Interviewer: A tryptophan sits in a loop of this site on a 3CxxC-type domain-containing protein from Chelicerata. The target's sequence is: MAPVSGRLCSGMEQVWQAEFQKLFSQYVPQSWYLLPVVQRPIGVNWQTFVDSAKVRFCCEECGHGWTSMKGRISFWFLLTSHGEGLVTFKLYGQQCDKCKVGRYEPAMWYPEEVVKVLVNIYNRVGQVYYGFQQPPIHKNRRPGKPRNPHNAELCQACKDGVCSERR

The starting minibinder is: SEEAFAKLLEFLAANLIKAIEIANEHGVDVIPITESAIEKYKRYADGIKNPKYKRIFERLVAKLEETLAELKAQ

This is the structural model for those sequences.
Amino acid sequence: MAPVSGRLCSGMEQVWQAEFQKLFSQYVPQSWYLLPVVQRPIGVNWQTFVDSAKVRFCCEECGHGWTSMKGRISFWFLLTSHGEGLVTFKLYGQQCDKCKVGRYEPAMWYPEEVVKVLVNIYNRVGQVYYGFQQPPIHKNRRPGKPRNPHNAELCQACKDGVCSERR
Amino acid sequence: SEEAFAKLLEFLAANLIKAIEIANEHGVDVIPITESAIEKYKRYADGIKNPKYKRIFERLVAKLEETLAELKAQ
Repeated sequence: MAPVSGRLCSGMEQVWQAEFQKLFSQYVPQSWYLLPVVQRPIGVNWQTFVDSAKVRFCCEECGHGWTSMKGRISFWFLLTSHGEGLVTFKLYGQQCDKCKVGRYEPAMWYPEEVVKVLVNIYNRVGQVYYGFQQPPIHKNRRPGKPRNPHNAELCQACKDGVCSERR
Repeated sequence: SEEAFAKLLEFLAANLIKAIEIANEHGVDVIPITESAIEKYKRYADGIKNPKYKRIFERLVAKLEETLAELKAQ
């Protein structure tokens, strides 16, 4: 059975990995790895970085689409004493407000938003482990107007306590 | 091209296995991640027509299955 055509979910992994390698190859001599995870890693040495992005959703049940400026990503990262770095992450979903099925739809990420959040985690890793100064806030973010207000009850990140709208 | 795509996936799989090993040592539950990766690469292998590239995915699946067995034995 062939992979799904068009915008493959696993094709998103290729974009993430390529941009990650482009950025993190600069942190010689350490080797850095990117890993999607289902929950926050256990342990006191993990650093946390939460970011947001403009993302798109499409309900698989009814076809309703919406854009969110509150697409959420959590990063958890560490650098081991053996010179190996690990960046783990979780992409948060949202429920359709037209259906009662309760499924968290996965976010569809724009490539420029992937680049943005990877630059942000790259800079945070630099601040924590490589002595970087905090960079200036960039003001070239793409603004968006979601058709529906953010609903914390439908947002996985809010349920998990990582959405700025609730905290 | 299929050749370029297969080389990319071989690279991604090798990095994934290393990431899984490090993550396991540091408190991440990696079994569901490894199982998901096996399923994904099996689906890719099923979709590949060129037998050379199909064997690449099959070898990557075998490496992930070995990794999963080692993880479950711990």

What kind of evidence do we have?

Designer: All structures and binding outcomes here are computed, not measured.

Interviewer: What happens with glutamate in place of the binder's Val28?

Designer: Predicted binding is much weaker than at the start. This loop valine rests against target Pro41 and Trp46, whereas glutamate only grazes the surface, and binder His26 loses its backbone hydrogen bond to Trp46. A charge probably suits this nonpolar patch poorly.

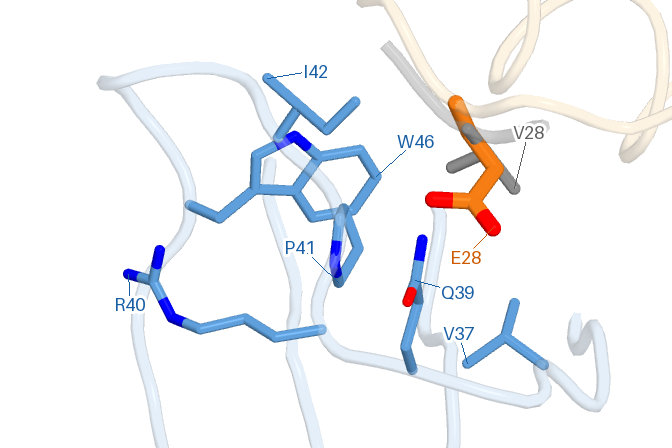
Glutamate (orange) in place of Val28 (gray), with target residues including Pro41 and Trp46 in blue. The close-ups each come from a single predicted structure, whose polar contacts are dashed; the discussion ignores those that don't recur across predictions.

Interviewer: And tryptophan in place of Lys18, with methionine in place of Ile22?

Designer: Predicted affinity is far lower. Both original residues, on the first helix, touch target Tyr33, and the lysine forms a salt bridge with target Glu84. The mutant cannot be placed reliably, so its contacts offer no explanation.

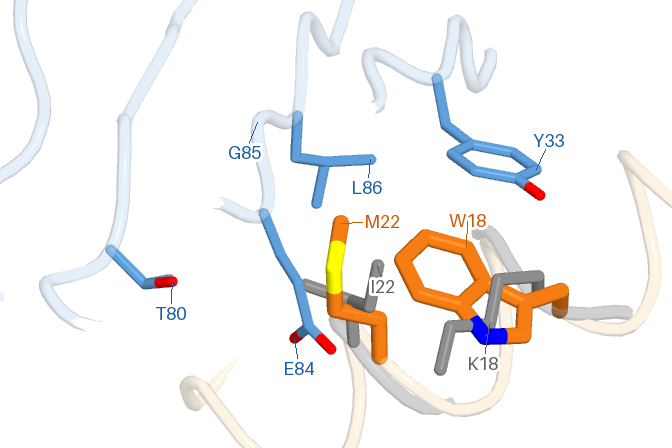
Tryptophan in place of Lys18 and methionine in place of Ile22, with target Tyr33, Glu84 and Leu86.

Interviewer: What about glycine in place of Leu12, with isoleucine in place of Ala19?

Designer: Predicted binding is about the same. Glycine gives up target Gln17, while isoleucine keeps target Leu35 and adds Tyr33. The binder shifts, and its gains and losses may cancel.

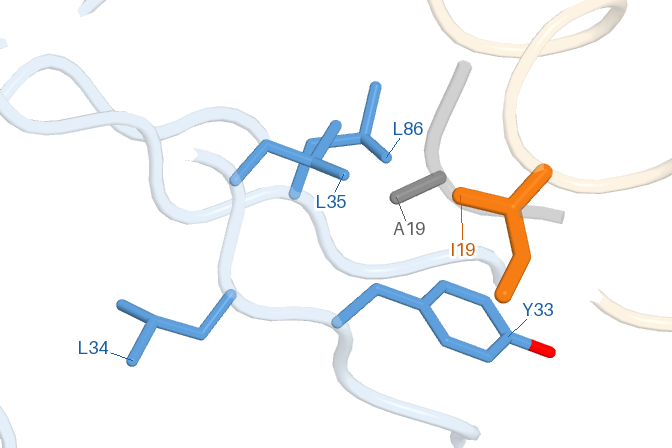
Isoleucine in place of Ala19, with target Tyr33 and Leu35.

Interviewer: Isoleucine in place of Gly27, plus leucine in place of Arg43?

Designer: This mutant has much lower predicted affinity. Position 27 still only brushes target Ile42, and position 43 has no lasting contact either way, but binder His26 loses its hydrogen bond. The loop may need glycine's flexibility, though neither substitution is isolated.

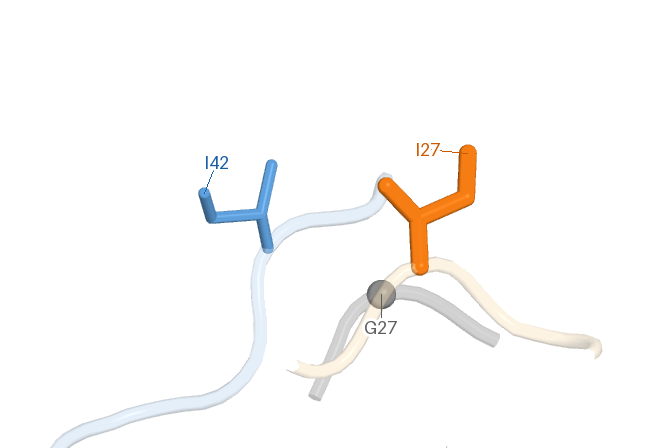
Isoleucine in place of Gly27, with target Ile42.

Interviewer: How about asparagine in place of Val28 and arginine in place of Lys40?

Designer: Predicted binding is weaker. Arginine preserves the salt bridge to target Glu13. Asparagine bonds to the backbone of target Ile42, but both it and binder His26 lose hold of target Trp46, which may be the greater cost.

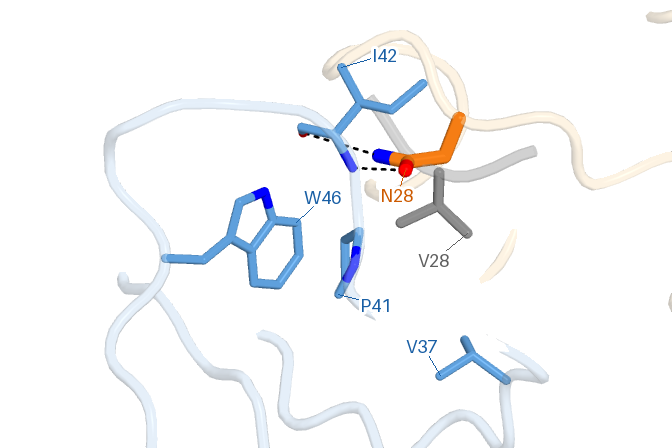
Asparagine in place of Val28, with target Pro41, Ile42 and Trp46.

Interviewer: And phenylalanine in place of Gly27?

Designer: Predicted affinity is lower. The ring merely skims target Ile42, and binder Lys40 stops packing against target Glu13. Bulk apparently buys nothing at this turn.

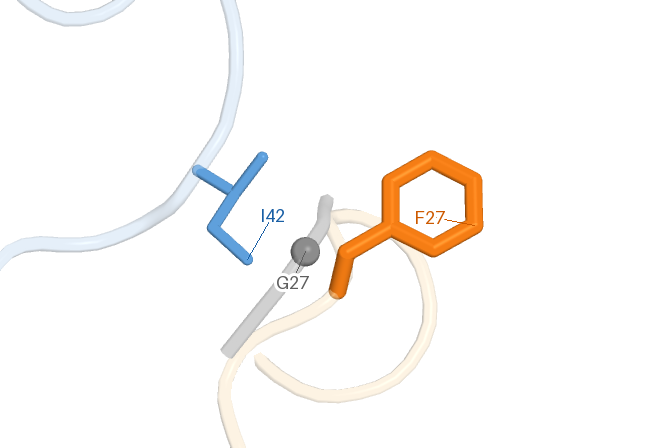
Phenylalanine in place of Gly27, with target Ile42.

Interviewer: What of glutamate in place of Val28, now with histidine in place of Asp46?

Designer: The pair gives far weaker predicted binding. Position 46 makes no steady contact before or after. The binder shifts, and glutamate bonds to the backbone of target Ile42, but the contacts with target Trp46 disappear again.

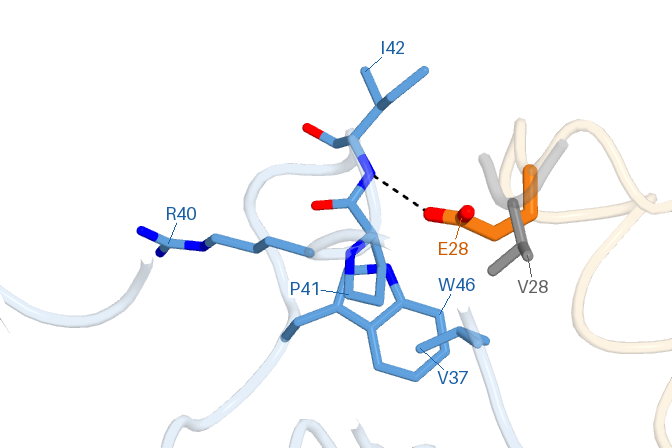
Glutamate in place of Val28, with target Pro41, Ile42 and Trp46.

Interviewer: What does methionine in place of Lys40 do?

Designer: Predicted binding is stronger, making this the best design so far. On the second helix, methionine lies against target Glu13 as lysine does, without the salt bridge. That charge pair seems dispensable, perhaps because partly burying lysine costs more than it returns.

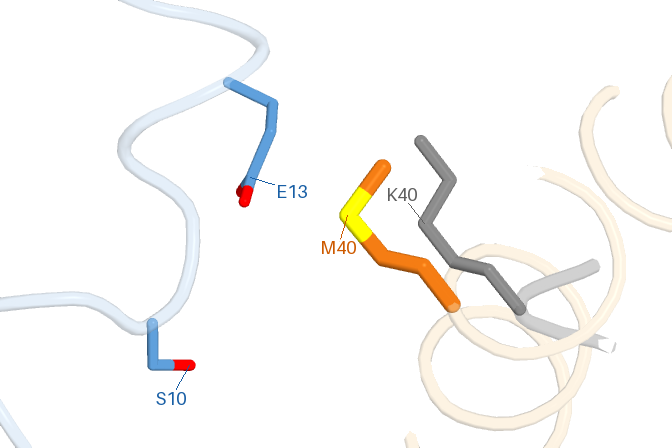
Methionine in place of Lys40, with target Ser10 and Glu13.

Interviewer: Keeping that, what about serine in place of Leu9 and glycine in place of Ala23?

Designer: Predicted affinity is higher, and both carry forward. Serine hydrogen-bonds to target Gln14, which leucine hardly reaches. Glycine, like alanine, only skirts target Leu35 and Leu86, while binder Ile22 regains the Leu86 contact lost in the previous mutant. Either substitution could be responsible.

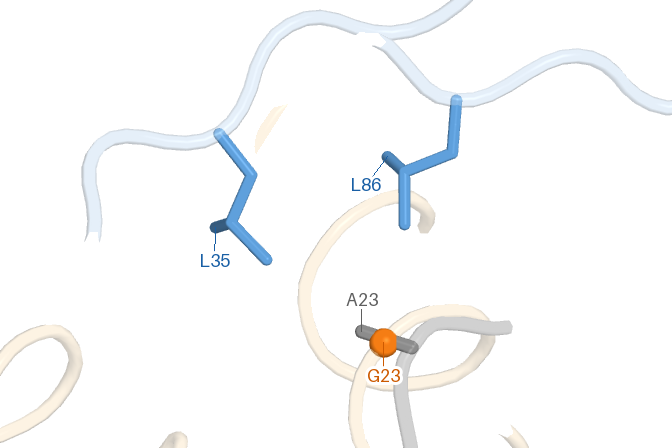
Glycine in place of Ala23, with target Leu35 and Leu86.

Interviewer: And isoleucine in place of His26, with glycine in place of Tyr41?

Designer: Against the best design so far, predicted binding is much weaker. Isoleucine touches target Trp46 and Leu78 but lacks histidine's hydrogen bond. The binder shifts, and its Gly27 loses a backbone bond to target Ile42. Tyr41 scarcely meets the target, though glycine there might loosen the helix.

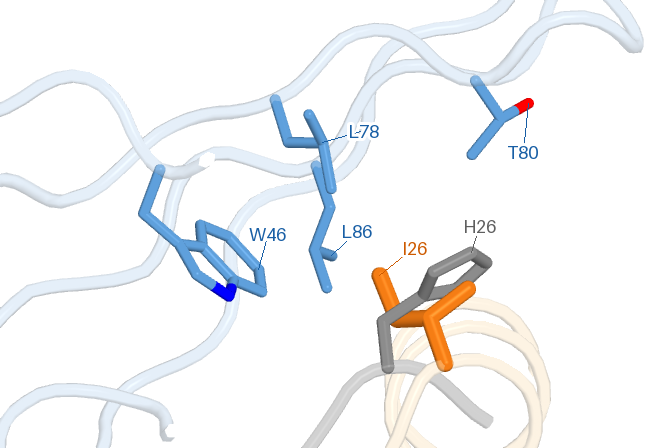
Isoleucine in place of His26, with target Trp46, Leu78 and Thr80.

Interviewer: Tyrosine in place of Leu16?

Designer: Predicted affinity hardly moves. Where leucine makes only glancing contact, tyrosine settles against target Leu35 and Pro36 and hydrogen-bonds to Glu13. The contacts don't explain why this brings no gain.

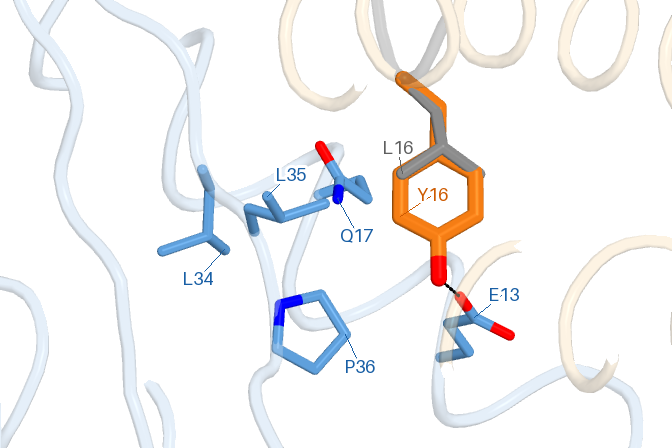
Tyrosine in place of Leu16, with target Glu13, Leu35 and Pro36.

Interviewer: How does serine in place of Tyr44 fare?

Designer: Predicted binding is essentially unchanged. Target Gln14 loses both the tyrosine's packing and the hydrogen bond from binder Ser9, suggesting neither is essential.

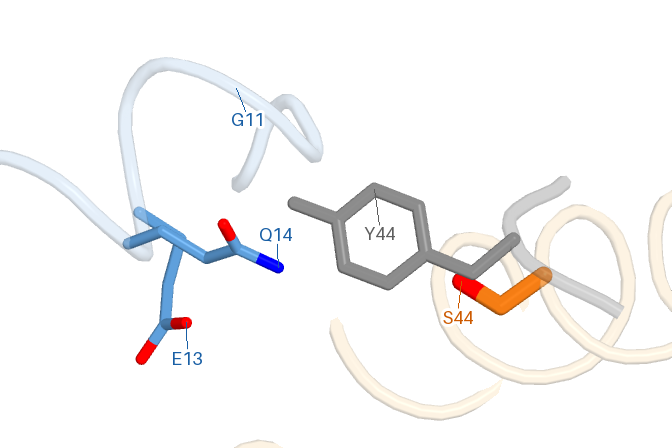
Serine in place of Tyr44, with target Glu13 and Gln14.

Interviewer: And glutamate in place of Leu12?

Designer: It leaves predicted affinity about level. Leucine spans target Gln14, Gln17 and Ala18, while glutamate keeps only Gln17. This largely polar target helix appears tolerant.

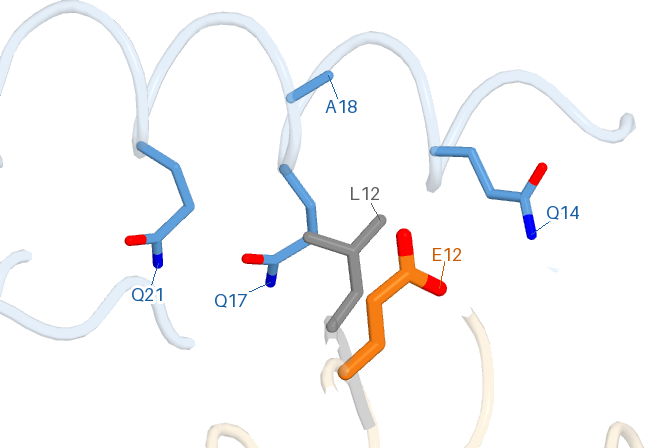
Glutamate in place of Leu12, with target Gln14, Gln17 and Ala18.

Interviewer: What about tyrosine in place of Ile22, with phenylalanine in place of Met40?

Designer: Predicted affinity is much lower. Tyrosine keeps target Tyr33 and Glu84 but loses Leu86, and binder Lys18 loses its salt bridge. Phenylalanine meets target Ser10 instead of Glu13. Either ring may fit poorly.

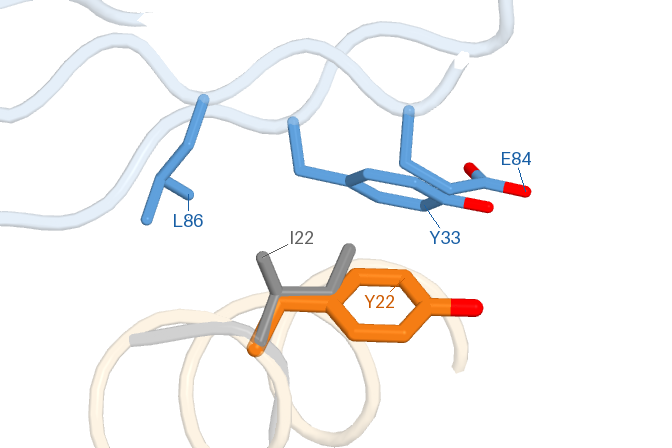
Tyrosine in place of Ile22, with target Tyr33, Glu84 and Leu86.

Interviewer: Tyrosine in place of Asn15?

Designer: There is no real change in predicted binding. Tyrosine turns faint contacts with target Gln21 and Tyr33 into fuller packing, without evident benefit.

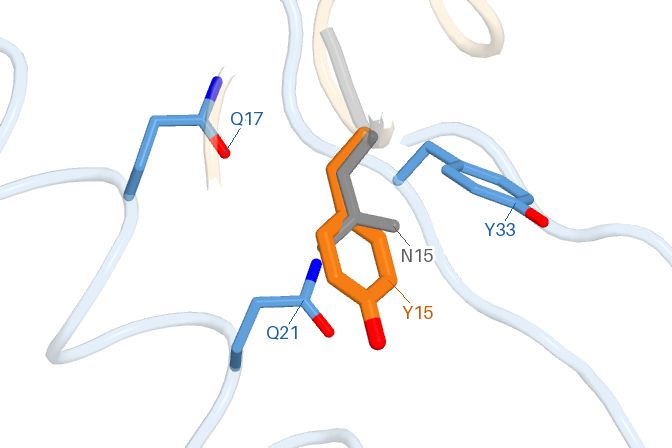
Tyrosine in place of Asn15, with target Gln21 and Tyr33.

Interviewer: And tyrosine in place of Ile33?

Designer: Predicted affinity stays similar. Isoleucine, on the second helix, covers target Pro36 and Val37. Tyrosine keeps Pro36, reaches target Leu8 and Leu35, and hydrogen-bonds to Glu13 and Gln17. Losing the salt bridge from binder Lys18 may offset that.

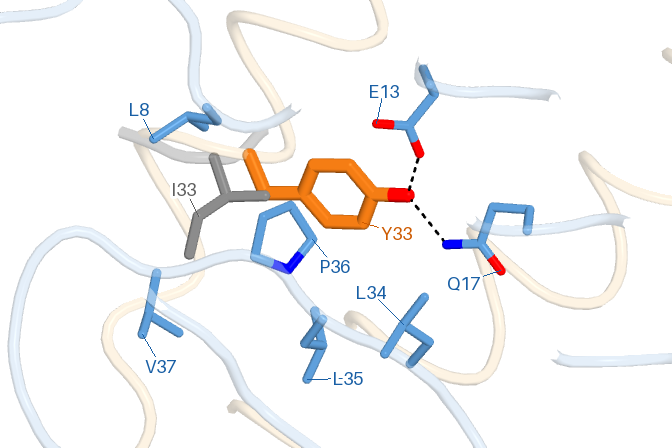
Tyrosine in place of Ile33, with target Glu13, Gln17, Leu35 and Pro36.

Interviewer: What about alanine in place of Ile33?

Designer: Predicted binding is stronger, so this becomes the best design so far. Alanine sits against target Leu35 and Pro36. Binder Asn15 gains target Tyr33, binder Val28 gains target Thr88, and binder Ser36 bonds to the backbone of target Ser5. A small side chain may let the helices seat better.

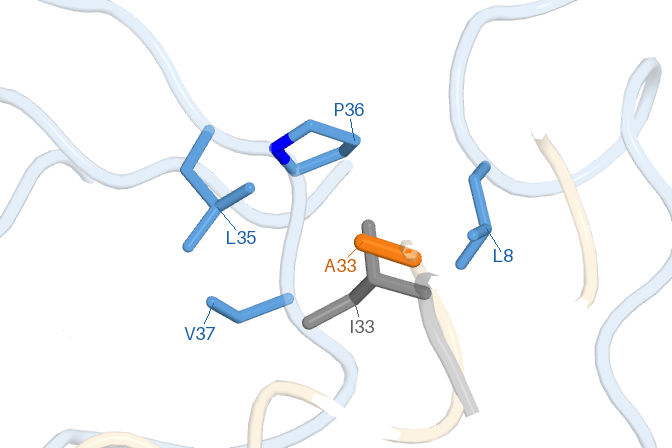
Alanine in place of Ile33, with target Leu35, Pro36 and Val37.

Interviewer: And asparagine in place of Ser36?

Designer: Predicted affinity is much the same, so serine stays. Asparagine exchanges the hydrogen bond to target Ser5 for one to Glu13 and also touches target Leu8, seemingly an even trade.

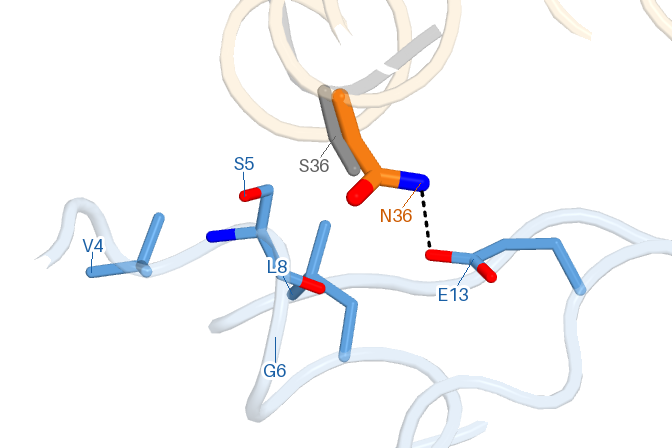
Asparagine in place of Ser36, with target Ser5, Leu8 and Glu13.

Interviewer: Which design is best overall?

Designer: The one combining Ser9, Gly23, Ala33 and Met40, with far stronger predicted binding than the start: SEEAFAKLSEFLAANLIKAIEIGNEHGVDVIPATESAIEMYKRYADGIKNPKYKRIFERLVAKLEETLAELKAQ

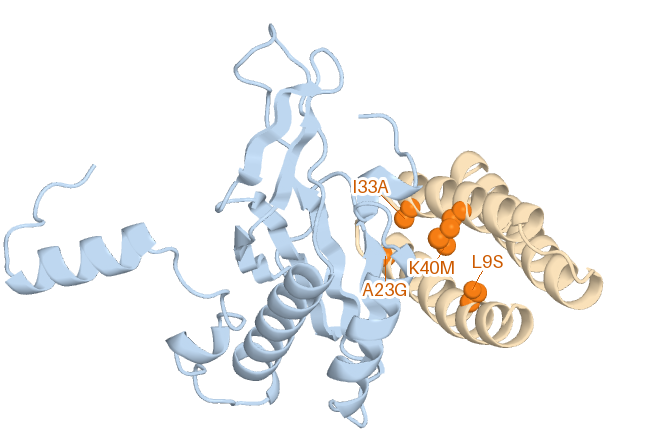
The final complex, with the target pale blue, the binder pale orange and substituted side chains as orange spheres.

Interviewer: So what does this target want from a binder?

Designer: The predictions favor a loop with His26 and nonpolar Val28 against target Trp46, and flexible Gly27 beside target Ile42. They also seem to favor positive Lys18 near target Glu84 and aliphatic Ile22 over target Tyr33 and Leu86, although the evidence for binder positions 18, 22 and 26 comes only from paired substitutions.

On the second helix, they favor small alanine at 33 and uncharged methionine at 40, while on the first, Ser9 and Gly23 help as a pair. Binder positions 12, 15, 16, 36 and 44 look tolerant. The things to avoid are polar or charged side chains at 28, bulk at 27, and assuming that extra contacts mean higher predicted affinity.